# Substitutions in a nanobody designed against a PTS EIIB domain

The target was the PTS EIIB type-1 domain of the PTS system beta-glucoside-specific EIIBCA component from Dickeya chrysanthemi.

Target sequence: MNYETLASEIRDGVGGQENIISVIHCATRLRFKLRDNTNANADALKNNPGIIMVVESGGQFQVVVGNQVADVYQALLSLDGMARFS

Starting nanobody, numbered sequentially along the chain: ELQLVESGGGLVQAGGSLTVSCAASGDTSNIFSMGWSRQAPGKERELVAEIFLNGGTLYADTVKGRFTISRDNAKNTLYLQMNSLKPEDTAMYYCAASLDPDGDELEHWGQGTQVTVSG

Predicted complex (target, then binder):
């Protein structure tokens, strides 16, 4: 399964790697801490067919991707410049 | 407070269809998401489907294309339409809800309804 495109779209949608302070995942969600949530393109993320929902809560910018979140997270960390967020 | 009561389980032959329902009562105004999980004997509980406040849905890969989750907000009732049932779908099906938009886990649970698929 190749999640590189979705991961790249998520990275860009949260404002690029320069906007990311940290990222973790849980059972269905990527949980970002962003420098500035207004640099994210929430509408693009909400309209992406690989993304179920975007939630801003608990000081996090959350992207709900579903049961494949671990694979999407690994793809995200494999993008150029993203390994530092592990 | 929040109470979830499942119904509609039963015995069905492989290839058949069944709808299970979950009536929510009590403190229903803060429900962020609802879903169905299932547990077969000797296995871990598996999230089957979830529906969120915005109407977005997710499904386990094992049920995509066969199961449909829906919610009737006027009746506070959650449904799972199960088509093309297989013996491996046999499980206790639990309705669950989350009241926390920051939560990834369903934290309120019903008592379950048994679905048994023979053949």
């Amino acid at each position: 399964m190749n999640y590189e495109t979705l991961a790249s779209e998520i990275r860009d949608g949260v404002g690029g790697q320069e906007n990311i302070i940290s990222v973790i995942h849980c059972a269905t969600r990527l949980r970002f801490k962003l420098r500035d949530n207004t640099n994210a393109n929430a509408d693009a993320l909400k309209n992406n067919p690989g993304i179920i929902m975007v939630v801003e809560s608990g000081g996090q910018f959350q992207v709900v991707v579903g049961n494949q979140v671990a694979d999407v997270y690994q793809a995200l960390l494999s993008l150029d410049g993203m390994a530092r967020f592990s | 407070e929040l109470q979830l009561v499942e119904s509609g389980g039963g015995l069905v032959q492989a290839g058949g269809s069944l709808t299970v329902s979950c009536a929510a009562s009590g403190d229903t105004s803060n429900i962020f998401s609802m879903g169905w999980s299932r547990q077969a004997p000797g296995k871990e509980r598996e999230l089957v489907a979830e529906i969120f406040l915005n109407g977005g849905t997710l499904y386990a890969d094992t049920v995509k294309g066969r199961f449909t989750i829906s919610r009737d907000n006027a009746k506070n009732t959650l449904y799972l339409q199960m088509n093309s049932l297989k013996p491996e779908d046999t499980a206790m099906y639990y309705c669950a809800a989350s009241l926390d938009p920051d939560g990834d886990e369903l934290e309120h649970w019903g008592q379950g309804t048994q679905v048994t698929v023979s053949g």

All structures and binding effects described here were predicted by computation, and none was measured.

## CDR3 and the target's arginines

The first mutant carried Gly103Ser in CDR3. The starting design had no reliably modelled pose, so Gly103 had no assignable contacts. The substitution was predicted to improve binding and was carried forward. Ser103 made a backbone hydrogen bond to target Arg29. Serine is less flexible than glycine and may have steadied the loop in a suitable shape.

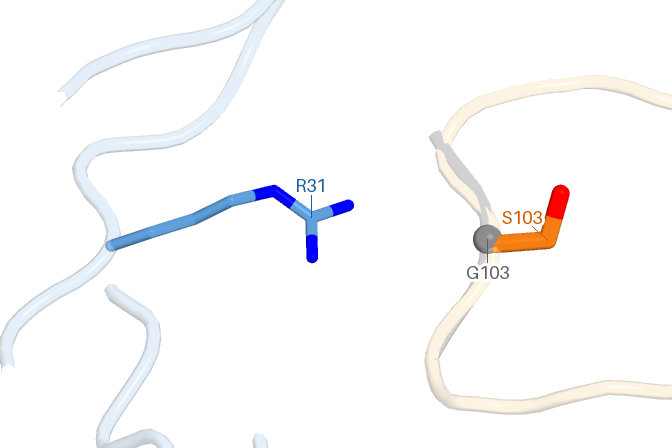
Gly103Ser near target Arg31, with the old residue in gray, the new side chain in orange and target residues in blue. Only one of the repeated predictions is pictured each time, with dashes for its possible hydrogen bonds; the text follows the consensus of the predictions, so the two can differ.

Asp102Pro replaced an aspartate that formed a salt bridge and a backbone hydrogen bond with target Arg31, hydrogen-bonded to target Gln62 and rested against target Ser57. Predicted affinity was lower than for the best design so far. The mutant had no dependable pose, so the effects of lost charge and a stiffer backbone could not be separated.

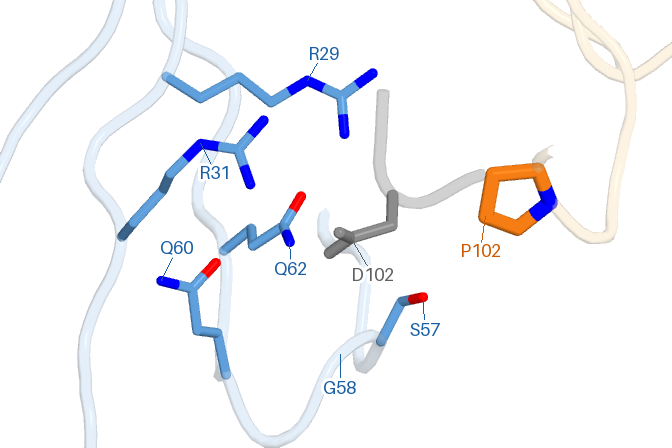
Asp102Pro overlaid on the earlier pose, near target Arg31, Ser57 and Gln62.

## CDR1, CDR2 and the middle of CDR3

Gly56Asn added a side chain to a CDR2 residue that only grazed target Ile52. The mutant underperformed in silico, and Gly56 was retained. It could not be placed with confidence, leaving no contacts to explain the result.

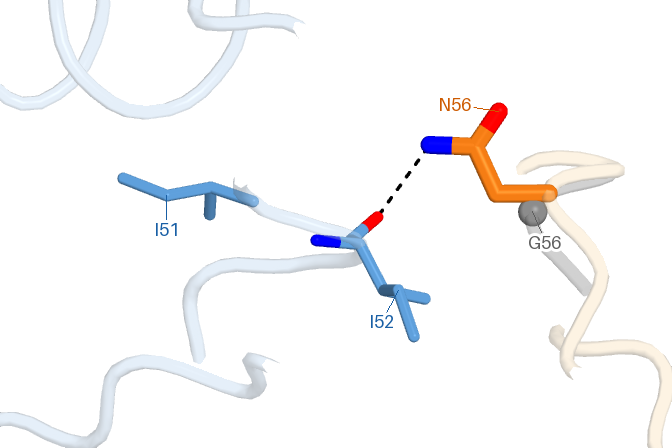
Gly56Asn beside target Ile51 and Ile52.

Thr28Ile altered a CDR1 residue with no persistent target contact. Predicted affinity was essentially unchanged, and the substitution was not kept. Isoleucine also found no lasting partner, suggesting that this position lay outside the interface.

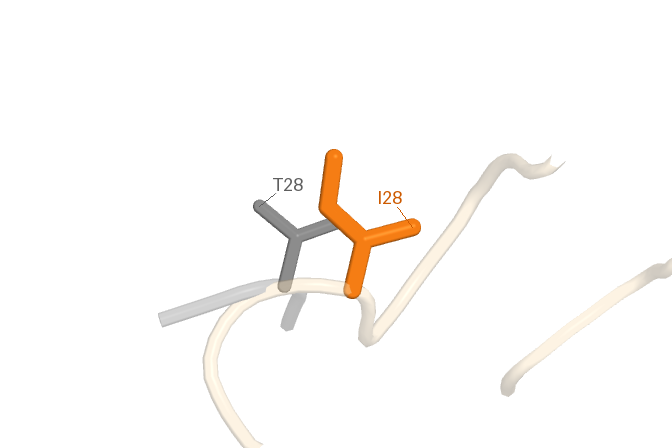
Thr28Ile in the binder, with no target residue close enough to be drawn.

The next mutant combined Thr28Val, Leu53Ile, Asp102Ser and Leu106Phe. Of the replaced residues, only Asp102 had steady contacts, with target Arg31, Ser57 and Gln62. The mutant was predicted to bind about as well as the best design so far and was not adopted. Ser102 made backbone hydrogen bonds to target Arg31 and Gln62 and still lay against target Ser57. Ile53 brushed target Met53, while Val28 and Phe106 remained unengaged. Elsewhere, binder Phe52 gained packing against target Val64, and binder Asp104 lost a hydrogen bond to target Thr28 and its salt bridge with target Arg29. The charge at 102 thus appeared dispensable here, although gains and losses may have cancelled.

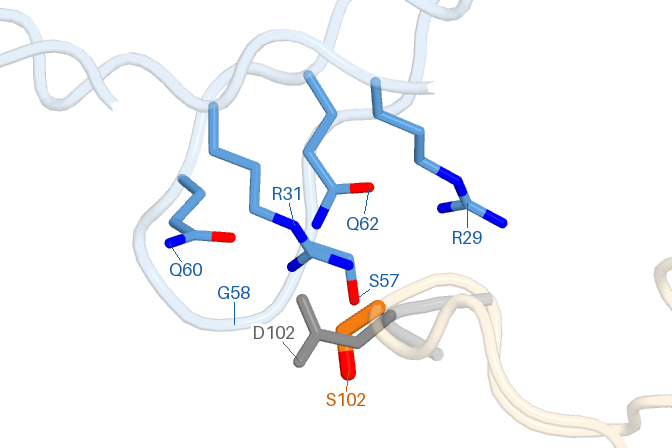
Asp102Ser near target Arg31, Ser57 and Gln62.

Pro101Trp replaced a proline whose backbone hydrogen-bonded to target Arg29. It was predicted to impair binding. No reliable pose emerged, perhaps because the loop needed proline's rigidity or could not accommodate the large indole ring.

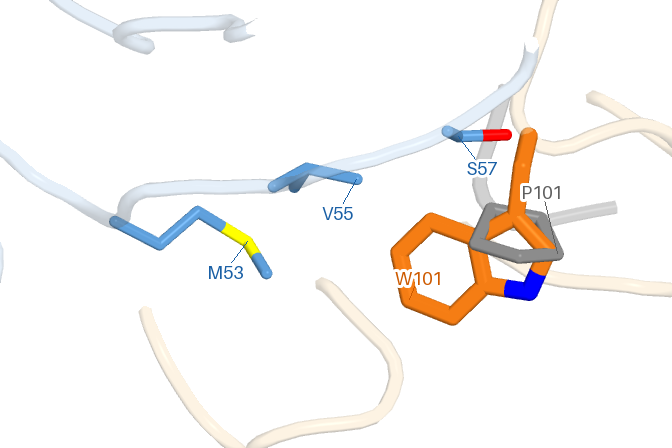
Pro101Trp near target Met53, Val55 and Ser57.

## The target's hydrophobic patch and Cys26–Thr28 loop

Phe52Met was paired with Asp104Lys. Binder Phe52 had packed against target Ile52 and Met53. Asp104 had lain against target Cys26 and Ala27, hydrogen-bonded to the target backbone at Ala27 and Thr28 and to the Thr28 side chain, and formed a salt bridge with target Arg29. Predicted affinity was far lower, and the pose was uncertain. Lysine probably could not replace a carboxylate that accepted hydrogen bonds beside an arginine, although its effect was not isolated.

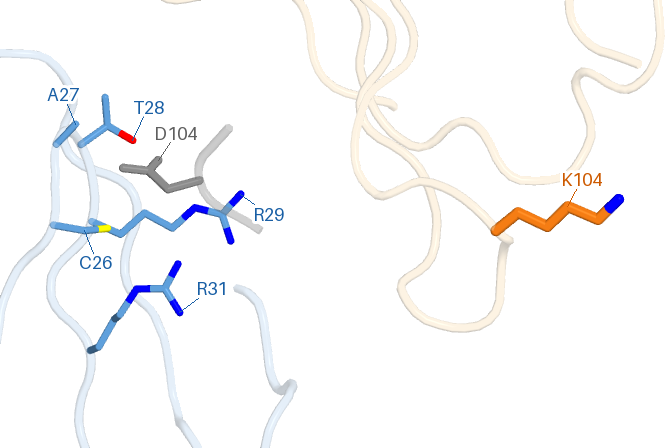
Asp104Lys overlaid on the earlier pose, near target Cys26, Ala27, Thr28 and Arg29.

Phe32Ser and Asp102Asn removed a CDR1 ring that contacted target Met53 and neutralized the binder's partner for target Arg31. This mutant underperformed by a wide margin in silico and had no well-defined pose. Because an uncharged residue at 102 had been tolerated earlier, lost hydrophobic packing at 32 was a plausible cause, but asparagine may also have contributed.

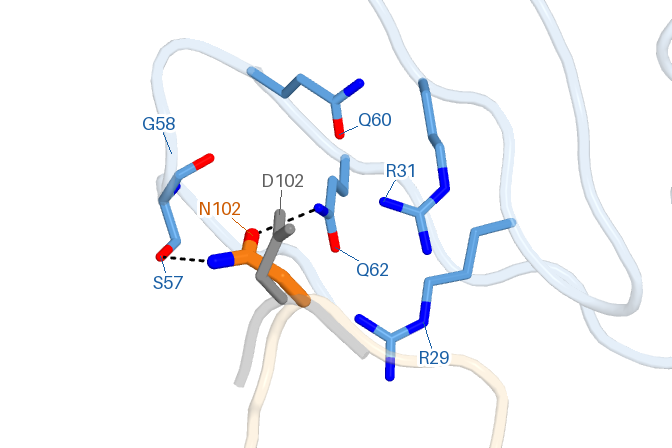
Asp102Asn near target Arg31, Ser57 and Gln62.

Phe52Val with Asp104Lys again changed the ring on target Ile52 and Met53 and the carboxylate at the target's Cys26–Thr28 loop. The pair was predicted to impair binding, and no trustworthy placement was found. Lysine was common to both mutants at these positions, but so was the loss of the aromatic ring, and either could have been responsible.

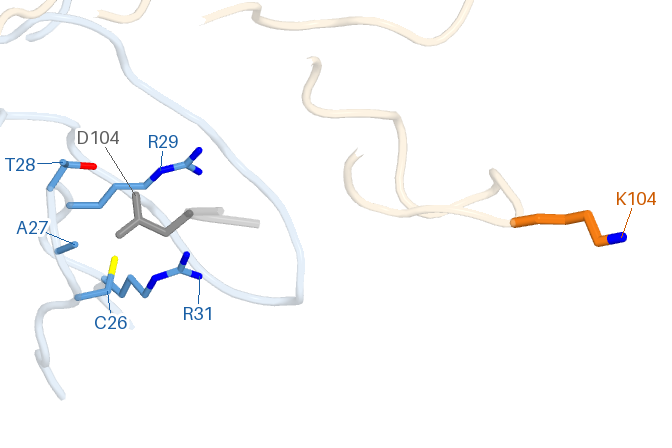
Asp104Lys from this mutant overlaid on the earlier pose, near target Cys26 through Arg29.

Gly56Leu and Thr57Phe enlarged two CDR2 residues that made only glancing contact with target Ile52. Predicted affinity fell far below that of the best design so far. The mutant lacked a reliable pose, possibly because the added bulk crowded the edge of the hydrophobic patch.

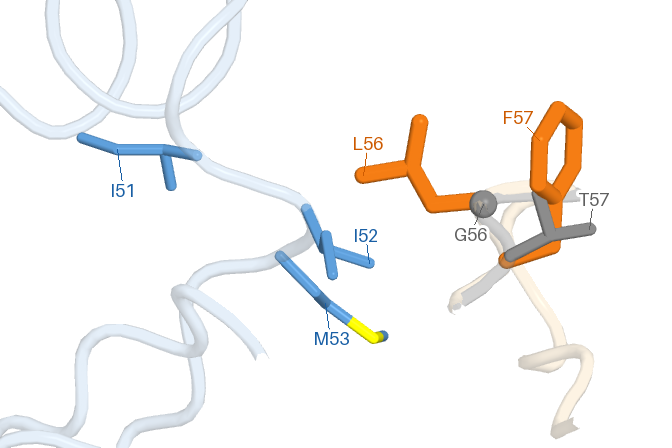
Gly56Leu and Thr57Phe overlaid on the earlier pose, near target Ile51, Ile52 and Met53.

Gly56Pro, Leu58Tyr, Tyr59Thr and Ser103Pro were introduced together. Gly56 had skimmed target Ile52, Leu58 had packed against target Thr28 and Ile52, and the backbones of Tyr59 and Ser103 had hydrogen-bonded to target Asn67 and Arg29, respectively. The combination was predicted to impair binding severely, leaving the Gly103Ser mutant as the best design so far. Its pose was unresolved. Proline restricts the backbone and lacks an amide hydrogen, so either loop may have been distorted, but no single substitution could be blamed.

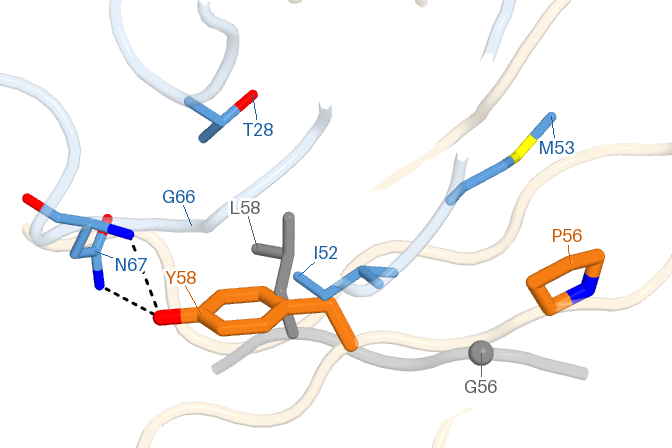
Leu58Tyr and Gly56Pro near target Thr28, Ile52, Gly66 and Asn67.

## The flanks of CDR3

Ser98Asn and Glu107Gln changed two residues without consistent target contacts. The mutant outperformed the best design so far in silico, and both substitutions were kept. Asn98 lightly touched target Arg29, while Gln107 had no steady partner. These contacts did little to explain the gain.

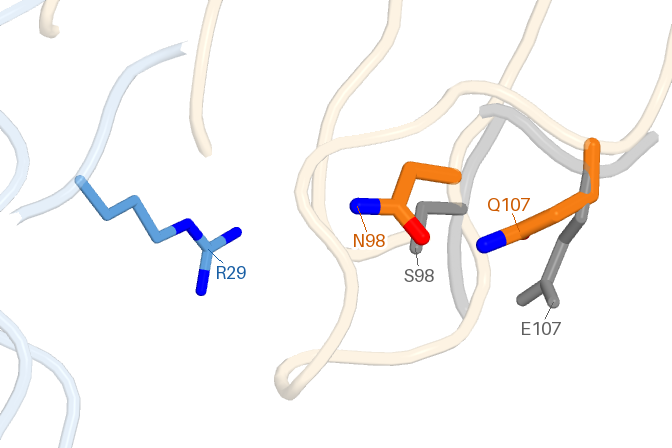
Ser98Asn and Glu107Gln shown with target Arg29.

## CDR2 at target Ile52

Phe52Tyr and Gly56Asn altered the ring lying on target Ile52 and Met53 and the glycine that grazed target Ile52. Predicted affinity was higher, and both were carried forward. Tyr52 preserved the aromatic packing, while Asn56 packed against target Ile52 and hydrogen-bonded to its backbone. That bond may have helped, but Gly56Asn alone had underperformed. Any benefit from it therefore seemed to depend on Tyr52 or on the newly adopted Asn98 and Gln107.

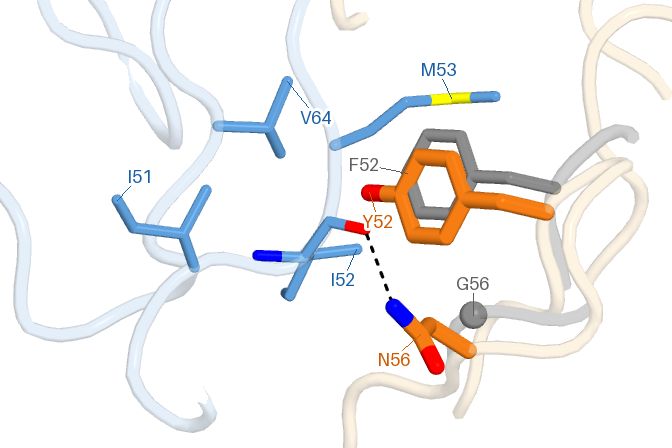
Phe52Tyr and Gly56Asn near target Ile52, Met53 and Val64.

## CDR3 residues 99–106 and the CDR2 turn

Another mutant combined Leu53Ile, Asn56Asp, Pro101Ile and Ser103Glu. Leu53 had brushed target Met53, Asn56 had packed against and hydrogen-bonded to target Ile52, and both Pro101 and Ser103 had made backbone hydrogen bonds to target Arg29. The mutant strongly underperformed in silico and could not be positioned reliably. As with Pro101Trp, removing proline may have loosened CDR3, although the new negative charges could also have been costly.

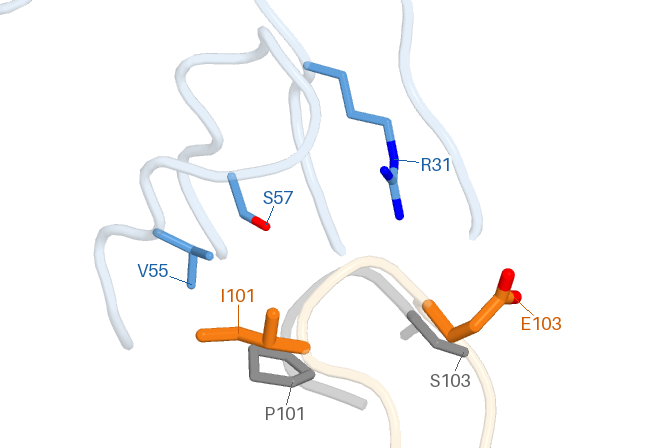
Pro101Ile and Ser103Glu near target Arg31, Val55 and Ser57.

Asp102Pro was then paired with Asp104Glu. In the best design so far, Asp102 engaged target Arg31, Ser57 and Gln62, while Asp104 packed against target Cys26 and Arg29 and hydrogen-bonded to target Ala27 and Thr28. Predicted affinity was much lower, and no convincing pose was obtained. A stiffer backbone together with a longer acidic side chain may have fitted poorly in this version of the loop.

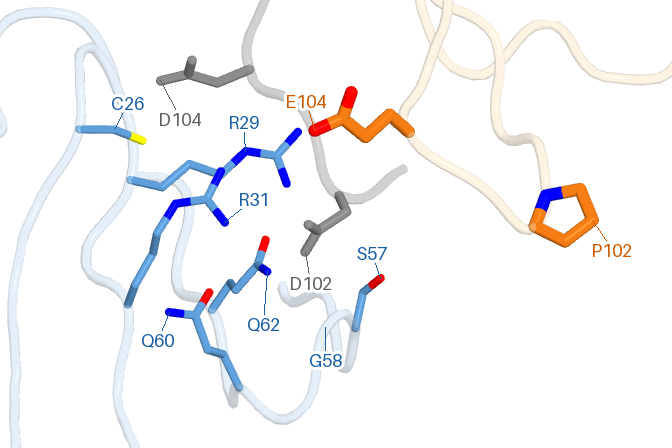
Asp102Pro and Asp104Glu overlaid on the earlier pose, near target Cys26, Arg29, Arg31, Ser57 and Gln62.

Leu99Thr, Asp102Pro, Asp104Glu and Leu106Phe changed the same two aspartates along with two leucines that had no steady target contact. This combination was predicted to improve binding and was adopted. Pro102 lacked the salt bridge but rested against target Ser57 and made backbone hydrogen bonds to target Arg31 and Gln62. Glu104 packed against target Cys26 and Ala27 and kept the hydrogen bonds to target Ala27 and Thr28. Binder Tyr52 lost its packing against target Met53.

Neither Thr99 nor Phe106 made lasting contact, yet they alone distinguished this mutant from the preceding one. One or both presumably acted indirectly, perhaps by shaping CDR3 to accommodate Pro102 and Glu104.

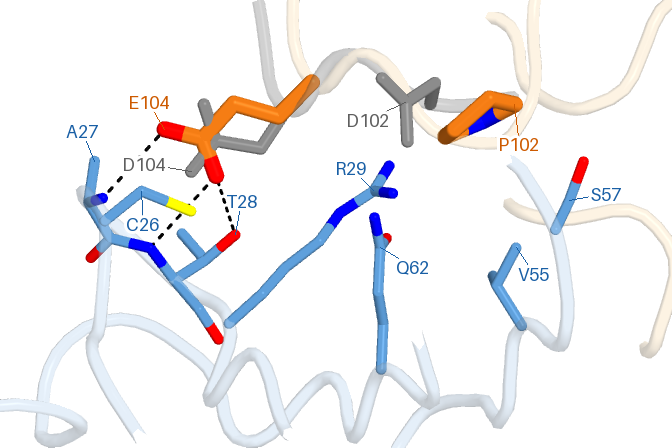
Asp104Glu and Asp102Pro near target Cys26, Ala27, Thr28, Ser57 and Gln62.

## The whole interface

This last mutant was the best design overall, with a confidently modelled interface and a predicted affinity far above that of the starting design. It carried Phe52Tyr, Gly56Asn, Ser98Asn, Leu99Thr, Asp102Pro, Gly103Ser, Asp104Glu, Leu106Phe and Glu107Gln.

Final sequence: ELQLVESGGGLVQAGGSLTVSCAASGDTSNIFSMGWSRQAPGKERELVAEIYLNGNTLYADTVKGRFTISRDNAKNTLYLQMNSLKPEDTAMYYCAANTDPPSEEFQHWGQGTQVTVSG

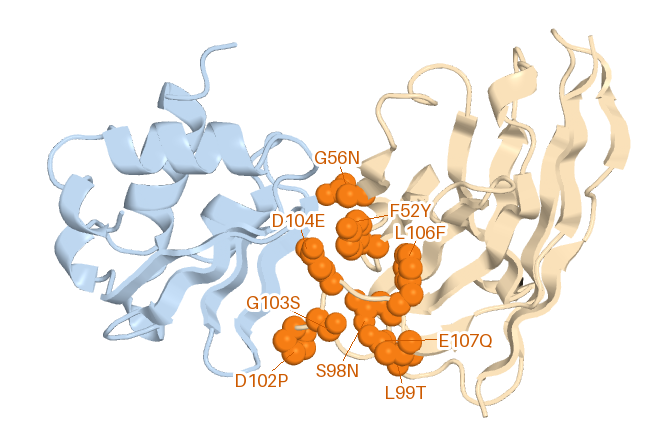
The final complex, with the target in pale blue, the binder in pale orange and side chains that differ from the start as orange spheres.

At the target's Ile52, Met53 and Val55 patch, the predictions favored aromatic residues at binder positions 32 and 52, supported by Leu58. Binder Asn54 and Asn56 supplied amide side chains beside the backbone of target Ile52, and the backbone of binder Tyr59 bonded to target Asn67.

In CDR3, they favored Pro101, Pro102 and Ser103 presenting backbone groups to target Arg29, Arg31 and Gln62, and a carboxylate at 104 for the target's Cys26–Thr28 loop. A salt bridge at 102 was not essential. Asn56, Pro102 and Glu104 were favored only in combination with other substitutions.

The predictions disfavored mutants that put lysine at 104, removed the ring at 32 or 52, replaced Pro101, placed proline or glutamate at 103, or added bulky hydrophobic residues at 56 and 57, although most of these changes were tested only alongside others.